Scientist: The surface this nanobody covers on its target, a PqqD family protein from Bacillota, is a patch of helices bordered by strands and loops.

Here is the target: MRLKDNLVLRKVAGQFVIVPVGKRVQEIPNTVYISSSAAFLWDYMKENEFTEEILTDKIMEHYTGVTRETVQEDIRQFLDVLRKNRILEKEPGESEPEGGTVRVVIRK

And the starting nanobody: EVKLVESGGGLVQPGGSLRLSCAASGSISRFYEMGWYRQTPGKQRDLVADITGLFSINYGDSVKGRFTISRDNTKNTVYLQMNSLKPEDTAVYYCYGYDSGSKDYWGQGTQVTVSS

In silico complex, binder last:
């Protein structure tokens, strides 16, 4: 997996935001907010090709008090959000998704 | 028994700041999603902010750029930093947690009042 080009991470008012620039402005309609832990992963992902396993290893090496199983689950969910918002380069045979942020089921 | 306990609500002037905290107690390993909803009398609860897992964040449109959600990586604790508060932010703020067993948990709520 690889990030698309023309994406920058900005910290604005304490929030980490993935901002499309150049040609991506027309392609990526939504602003995507991420945690500081995700910002740490972004620094690696912007320069490198990666897998779920590589990103899981990066978290396990940098953070304490988390289990590998939990981190793997969270990485899968995070990558699905990035994919749904057109932030990841397409895999062979994939089509672009509709776009928008993935929502976990709302409970009342 | 699992409980979510909010703290940090109160009265504040427009333009001010508050920090809400929510901690889980009881026999639960980790919420998959944690966050904040708010409610005014006679209305449904509206999303303020949530965090799914360690990485993914959503904000309600009216609070983007003003509120920041964060989560303790090691425990079931979530925070909401509220800046540039406006009178329309006046509401009861509920902590929310969702476990992977498809069960929702709600705190008792904490009042936030933004008034001169």
């Amino acid at each position: 997996m690889r990030l698309k080009d023309n994406l920058v991470l900005r910290k604005v008012a304490g929030q980490f935001v993935i901002v499309p620039v150049g040609k991506r402005v027309q392609e990526i309609p939504n602003t995507v907010y991420i945690s500081s832990s995700a910002a740490f992963l972004w620094d690696y992902m912007k320069e490198n090709e990666f897998t779920e396993e590589i990103l899981t290893d990066k978290i396990m090496e940098h953070y304490t008090g988390v289990t590998r199983e939990t981190v793997q689950e969270d990485i899968r969910q995070f990558l699905d959000v990035l994919r749904k918002n057109r932030i990841l380069e397409k895999e062979p045979g994939e089509s672009e998704p509709e776009g928008g942020t993935v929502r976990v089921v709302i409970r009342k | 028994e699992v409980k979510l306990v909010e703290s940090g609500g109160g009265l504040v002037q427009p333009g001010g700041s508050l920090r809400l905290s929510c901690a889980a107690s009881g026999s639960i390993s980790r919420f998959y999603e944690m966050g904040w909803y708010r409610q005014t009398p006679g209305k449904q609860r509206d999303l303020v902010a949530d965090i799914t897992g360690l990485f993914s964040i959503n904000y309600g449109d009216s609070v983007k750029g003003r509120f920041t959600i964060s989560r303790d990586n090691t425990k079931n604790t979530v925070y909401l930093q509220m800046n540039s508060l406006k009178p329309e932010d006046t509401a009861v703020y509920y902590c929310y947690g969702y476990d992977s067993g498809s069960k929702d948990y709600w705190g008792q709520g904490t009042q936030v009042t933004v008034s001169s």

Colleague: Numbering is sequential along each chain, not by an antibody scheme. Structures and binding changes are all predictions, with nothing measured at the bench.

Scientist: The first candidate is G53N+L54A, in the binder's CDR2. How does it compare with the start?

Colleague: Computed binding goes down sharply. G53 grazes target D74, and L54's backbone hydrogen-bonds to target S35 and D74. The candidate has no reliable placement, so its contacts are unknown, but asparagine may crowd a spot sized for glycine.

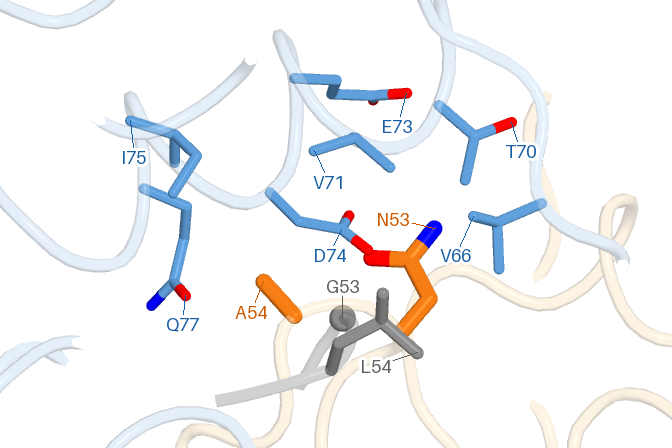
G53N+L54A overlaid on the earlier pose near target T70, V71 and D74, with old side chains gray, new ones orange and target residues blue. Throughout, dashed lines are the polar contacts of just the one model drawn; the text follows the consensus of the predictions, so the two can differ.

Scientist: What about R30E+L54I?

Colleague: That is predicted to be very harmful, with no trustworthy pose. In CDR1, R30 lies against target T70 and forms a salt bridge with D74. Glutamate could repel that aspartate, though the edit at 54 may also contribute.

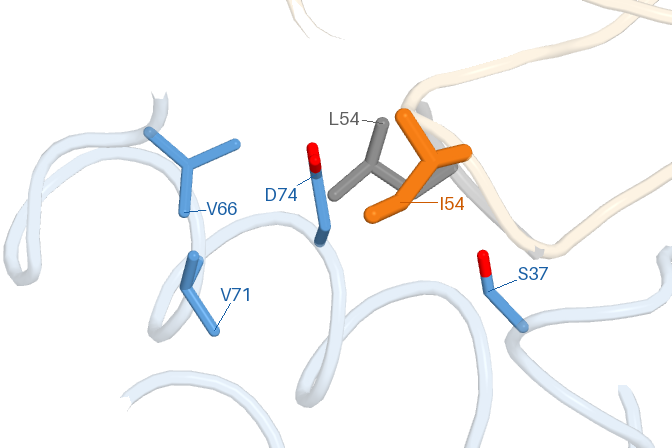
L54I beside target S37, V66, V71 and D74.

Scientist: And Y32I+F55S?

Colleague: Computed binding drops steeply, and the placement becomes uncertain. CDR1's Y32 rests on target E73. CDR2's F55 makes a backbone hydrogen bond with target S35 and nestles among S37, A38, L41, I59, D74, I75 and F78. Serine would probably leave that largely hydrophobic pocket empty.

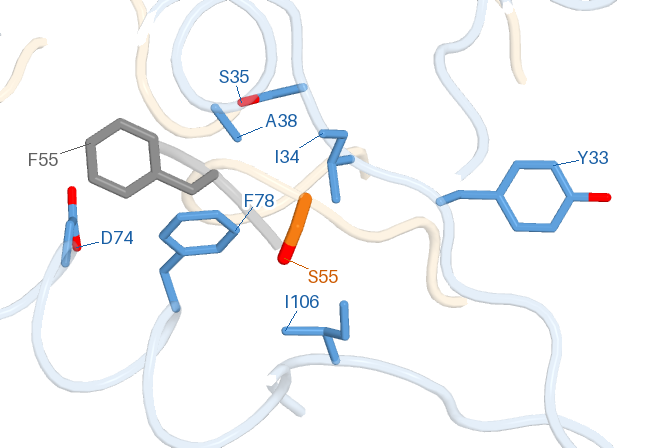
F55S near target S35, A38, D74 and F78.

Scientist: How does Y59T+Y98E fare?

Colleague: It is predicted to be strongly harmful. CDR2's Y59 covers target Q15 and Y33, while CDR3's Y98 leans on target R107. Both rings go and no dependable pose remains, so either loss could matter.

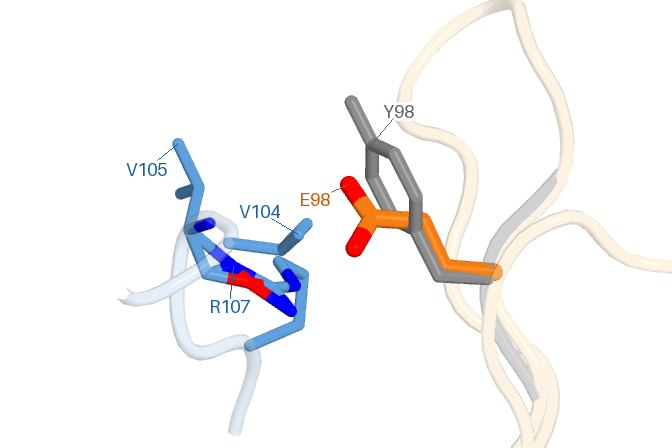
Y98E overlaid on the earlier pose near target V104, V105 and R107.

Scientist: What happens with L54R+S56Q?

Colleague: Down goes computed binding, by a wide margin. S56 hydrogen-bonds to target Q77, and both edits put longer polar side chains next to binder F55. They may disturb its seating, but the complex is too uncertain to tell.

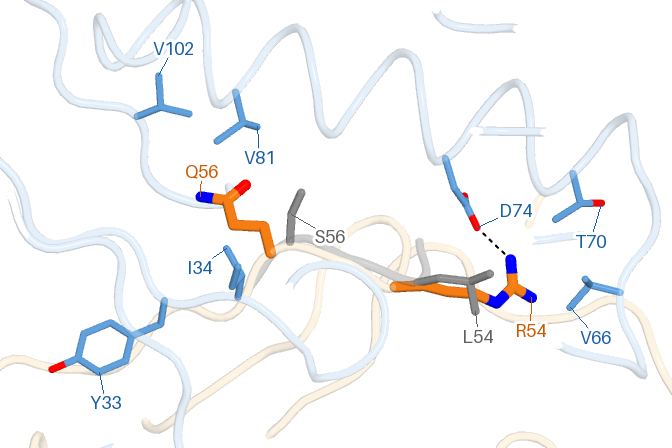
L54R+S56Q near target Y33, I34, D74 and V81.

Scientist: Next is F55V+Y59L.

Colleague: The pair is predicted to be very harmful, and the binder finds no convincing position. Both side chains stay hydrophobic, but valine probably reaches less deeply into the pocket, and leucine offers target Y33 no flat ring.

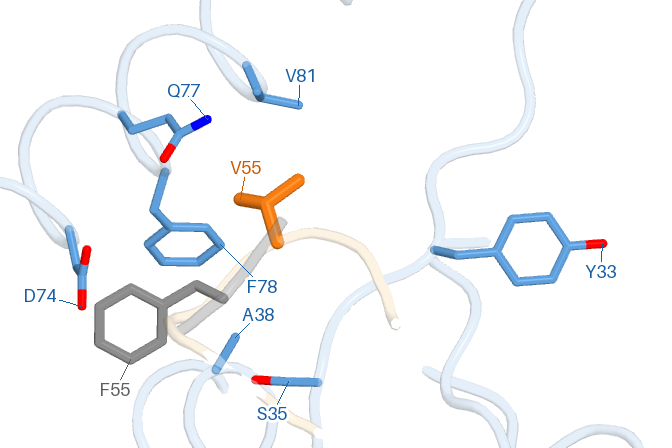
F55V near target S35, A38, D74 and F78.

Scientist: What about Y32K+E33I, in CDR1?

Colleague: Computed binding goes up, making this the incumbent. K32 only brushes target E73, where tyrosine rested. I33 replaces a salt bridge to target R107 with nonpolar contact, and framework W106 leaves target K108. These contacts don't explain the gain, although lysine may suit the acidic helix nearby.

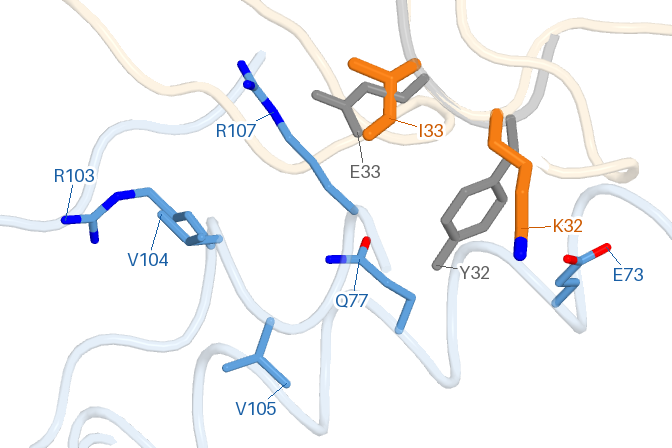
Y32K+E33I near target E73, Q77 and R107.

Scientist: On that incumbent, what does L54H+I57Y do?

Colleague: It is predicted to be severely harmful, leaving the pose unresolved. Binder I57 lies along target Y33, I34 and S35, with a backbone hydrogen bond to Y33. Rings at 54 and 57 might be too bulky for the backbone bonds there to form.

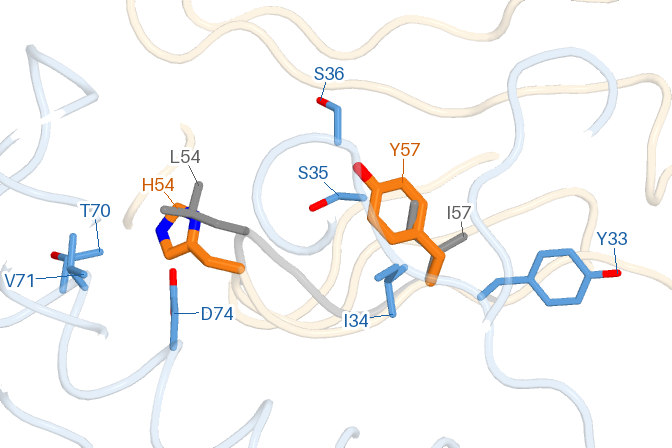
L54H+I57Y overlaid on the earlier pose near target Y33, I34, S35 and D74.

Scientist: And F55W+I57L?

Colleague: Computed binding falls a long way, with no credible placement. Tryptophan may overfill the pocket that holds binder F55, and leucine lacks the beta branching that suits I57's extended backbone. Either could be responsible.

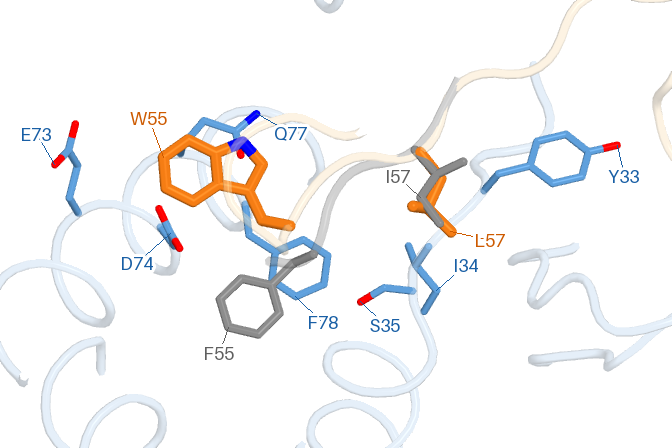
F55W+I57L overlaid on the earlier pose near target Y33, I34, S35 and F78.

Scientist: How about F55L+S56G?

Colleague: The prediction is very harmful, and the pose is unreliable. Leucine gives up the ring in the pocket. Glycine removes the hydroxyl available to target Q77 and may loosen the loop.

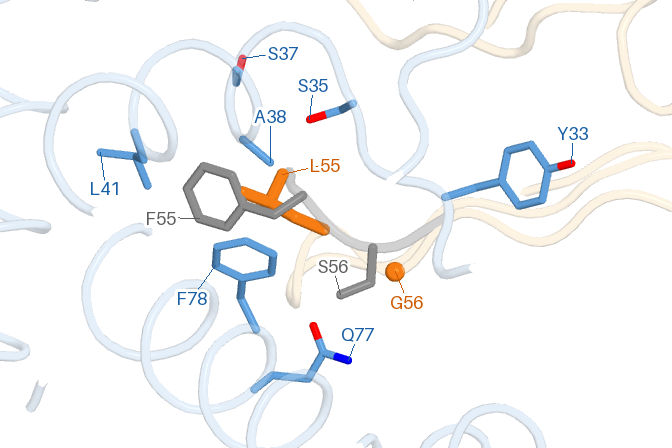
F55L+S56G overlaid on the earlier pose near target A38, L41, Q77 and F78.

Scientist: What comes of I33D+I51T?

Colleague: Computed binding goes down heavily. Binder I33 touches target R107 and CDR2's I51 skims target S35, but neither replacement keeps a lasting contact. The pose shifts: binder K32 bonds with target D74 and Q77, and Y37 meets target I106, while R30 leaves target T70 and D74, and T52 leaves Q77. Position 51 usually points into the nanobody's core, so threonine may weaken the loop's support.

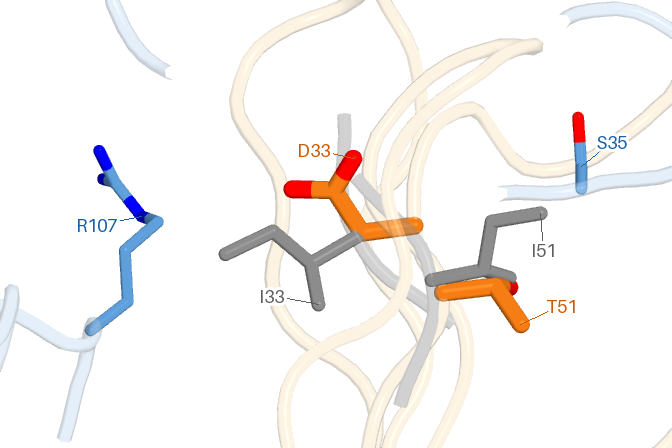
I33D+I51T near target S35 and R107.

Scientist: Then S56I+S100R?

Colleague: This is predicted to be helpful and becomes the incumbent. I56 trades the hydrogen bond to target Q77 for hydrophobic contact with F78 and V81. In CDR3, where serine had no regular partner, R100 lies against target T70 and E73 and forms salt bridges with E73 and D74. Binder R30 gives up T70 and D74, while T52, L54 and N73 gain contact with target V104, V66 and G65, respectively. Both edits look chemically apt, so neither gets sole credit.

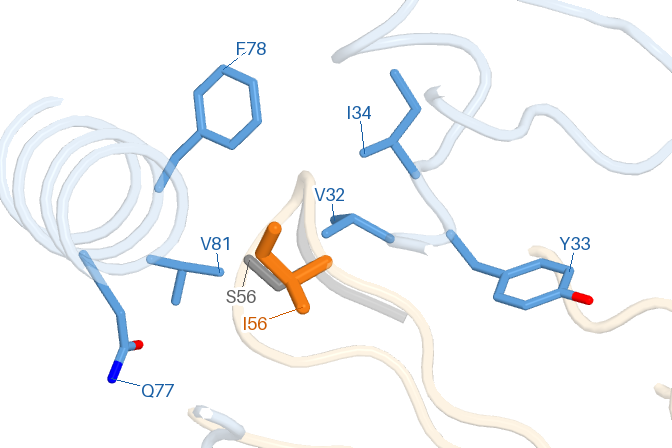
S56I near target Q77, F78 and V81.

Scientist: From there, what about G53S+R100S?

Colleague: Computed binding plunges, and the placement is in doubt. Serine at 100 cannot keep the salt bridges to target E73 and D74. Yet earlier incumbents dock with that serine, so crowding at binder 53, beside target D74, may contribute too.

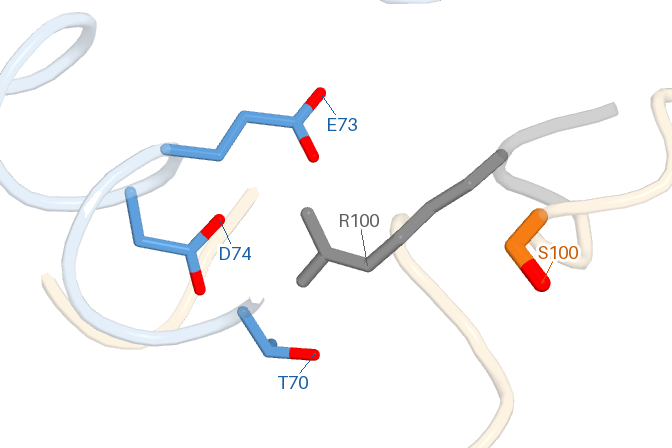
R100S beside target T70, E73 and D74.

Scientist: And F55I+I56R?

Colleague: They are predicted to be highly harmful, with no settled pose. Isoleucine may fit the pocket less well than phenylalanine, and arginine would bring a charge to target F78 and V81, where I56 sits.

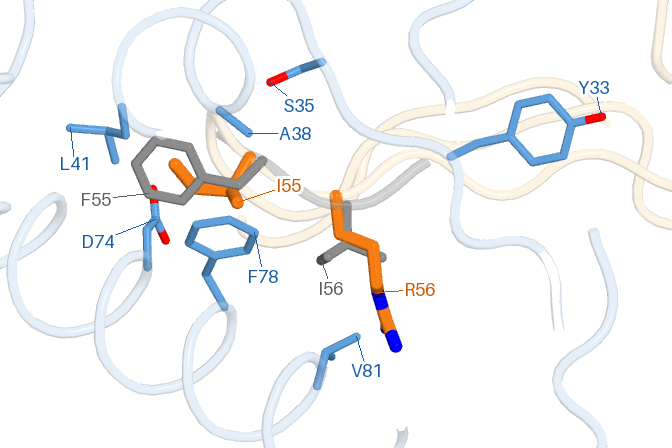
F55I+I56R near target A38, L41, F78 and V81.

Scientist: What does Y98L+D104E do, in CDR3?

Colleague: It is predicted to be harmless, with computed binding about level, and the incumbent stays. Y98 now rests on target I106, and D104 grazes target K108. Neither replacement holds a contact, which suggests those interactions add little.

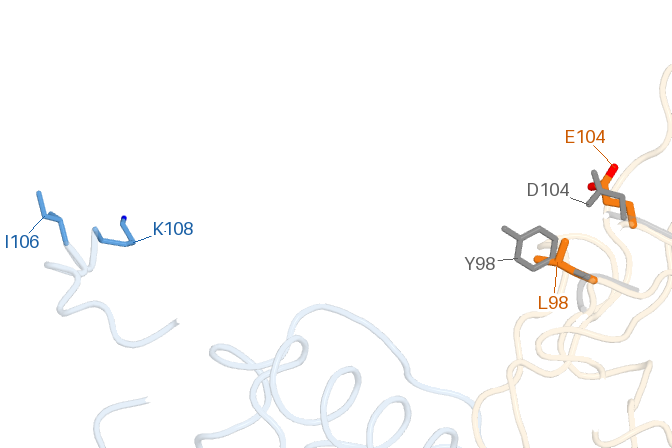
Y98L+D104E near target I106 and K108.

Scientist: And S29D+Y98H?

Colleague: Computed binding goes up, so both edits are kept. CDR1's S29 only skims target G65, V66 and T70. D29 sits against V66 and T70, hydrogen-bonding to T70 and the backbone of T67. Binder N73 gains a hydrogen bond to target G65's backbone, while R100 lies less closely against target E73. H98 lets go of target I106. The aspartate is the likelier contributor, but no candidate isolates it.

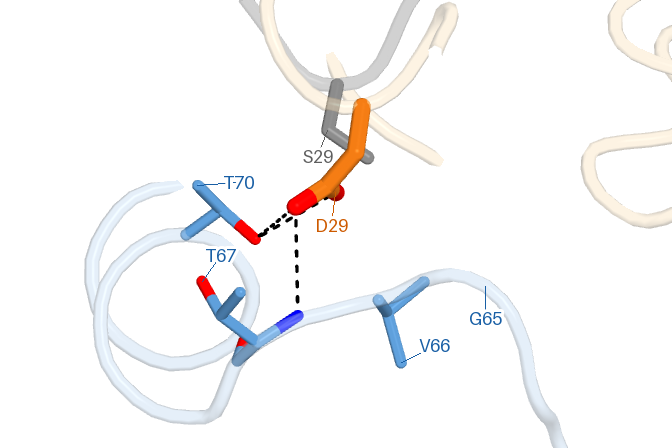
S29D beside target G65, V66, T67 and T70.

Scientist: Which design is best overall?

Colleague: The one carrying S29D+Y32K+E33I+S56I+Y98H+S100R. Its computed binding is far above the start's, and its interface is modelled with confidence.

Its sequence is: EVKLVESGGGLVQPGGSLRLSCAASGSIDRFKIMGWYRQTPGKQRDLVADITGLFIINYGDSVKGRFTISRDNTKNTVYLQMNSLKPEDTAVYYCYGHDRGSKDYWGQGTQVTVSS

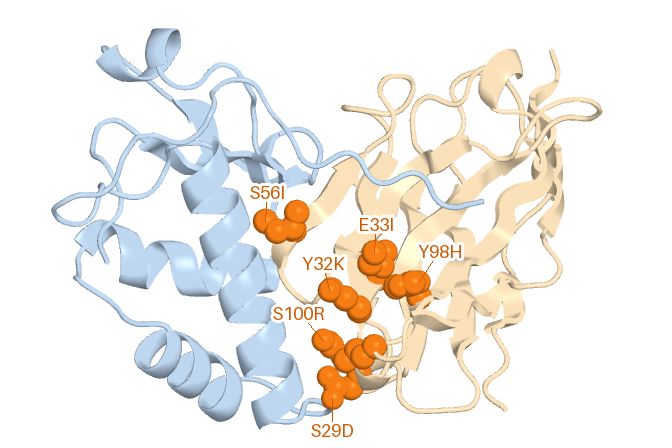
The final complex, target pale blue and binder pale orange, with side chains that differ from the start as orange spheres.

Scientist: So what does this target want from a binder?

Colleague: The predictions favor a CDR2 anchor: phenylalanine at 55 in the hydrophobic pocket, with glycine at 53, leucine at 54, isoleucine at 57 and tyrosine at 59 around it, and backbone bonds to target Y33, S35 and D74. They also favor a hydrophobic side chain at 56 for target F78 and V81, positive charges at 32 and 100 facing the acidic E73 and D74 patch, and a hydrogen-bond acceptor at 29 for target T67 and T70. Binder 98 appears to need no contact.

Edits come in pairs, so each preference is an inference. Still, the predictions argue against replacing binder G53, L54, F55, I57 or Y59, even with similar residues: every candidate that does so loses much of its computed binding.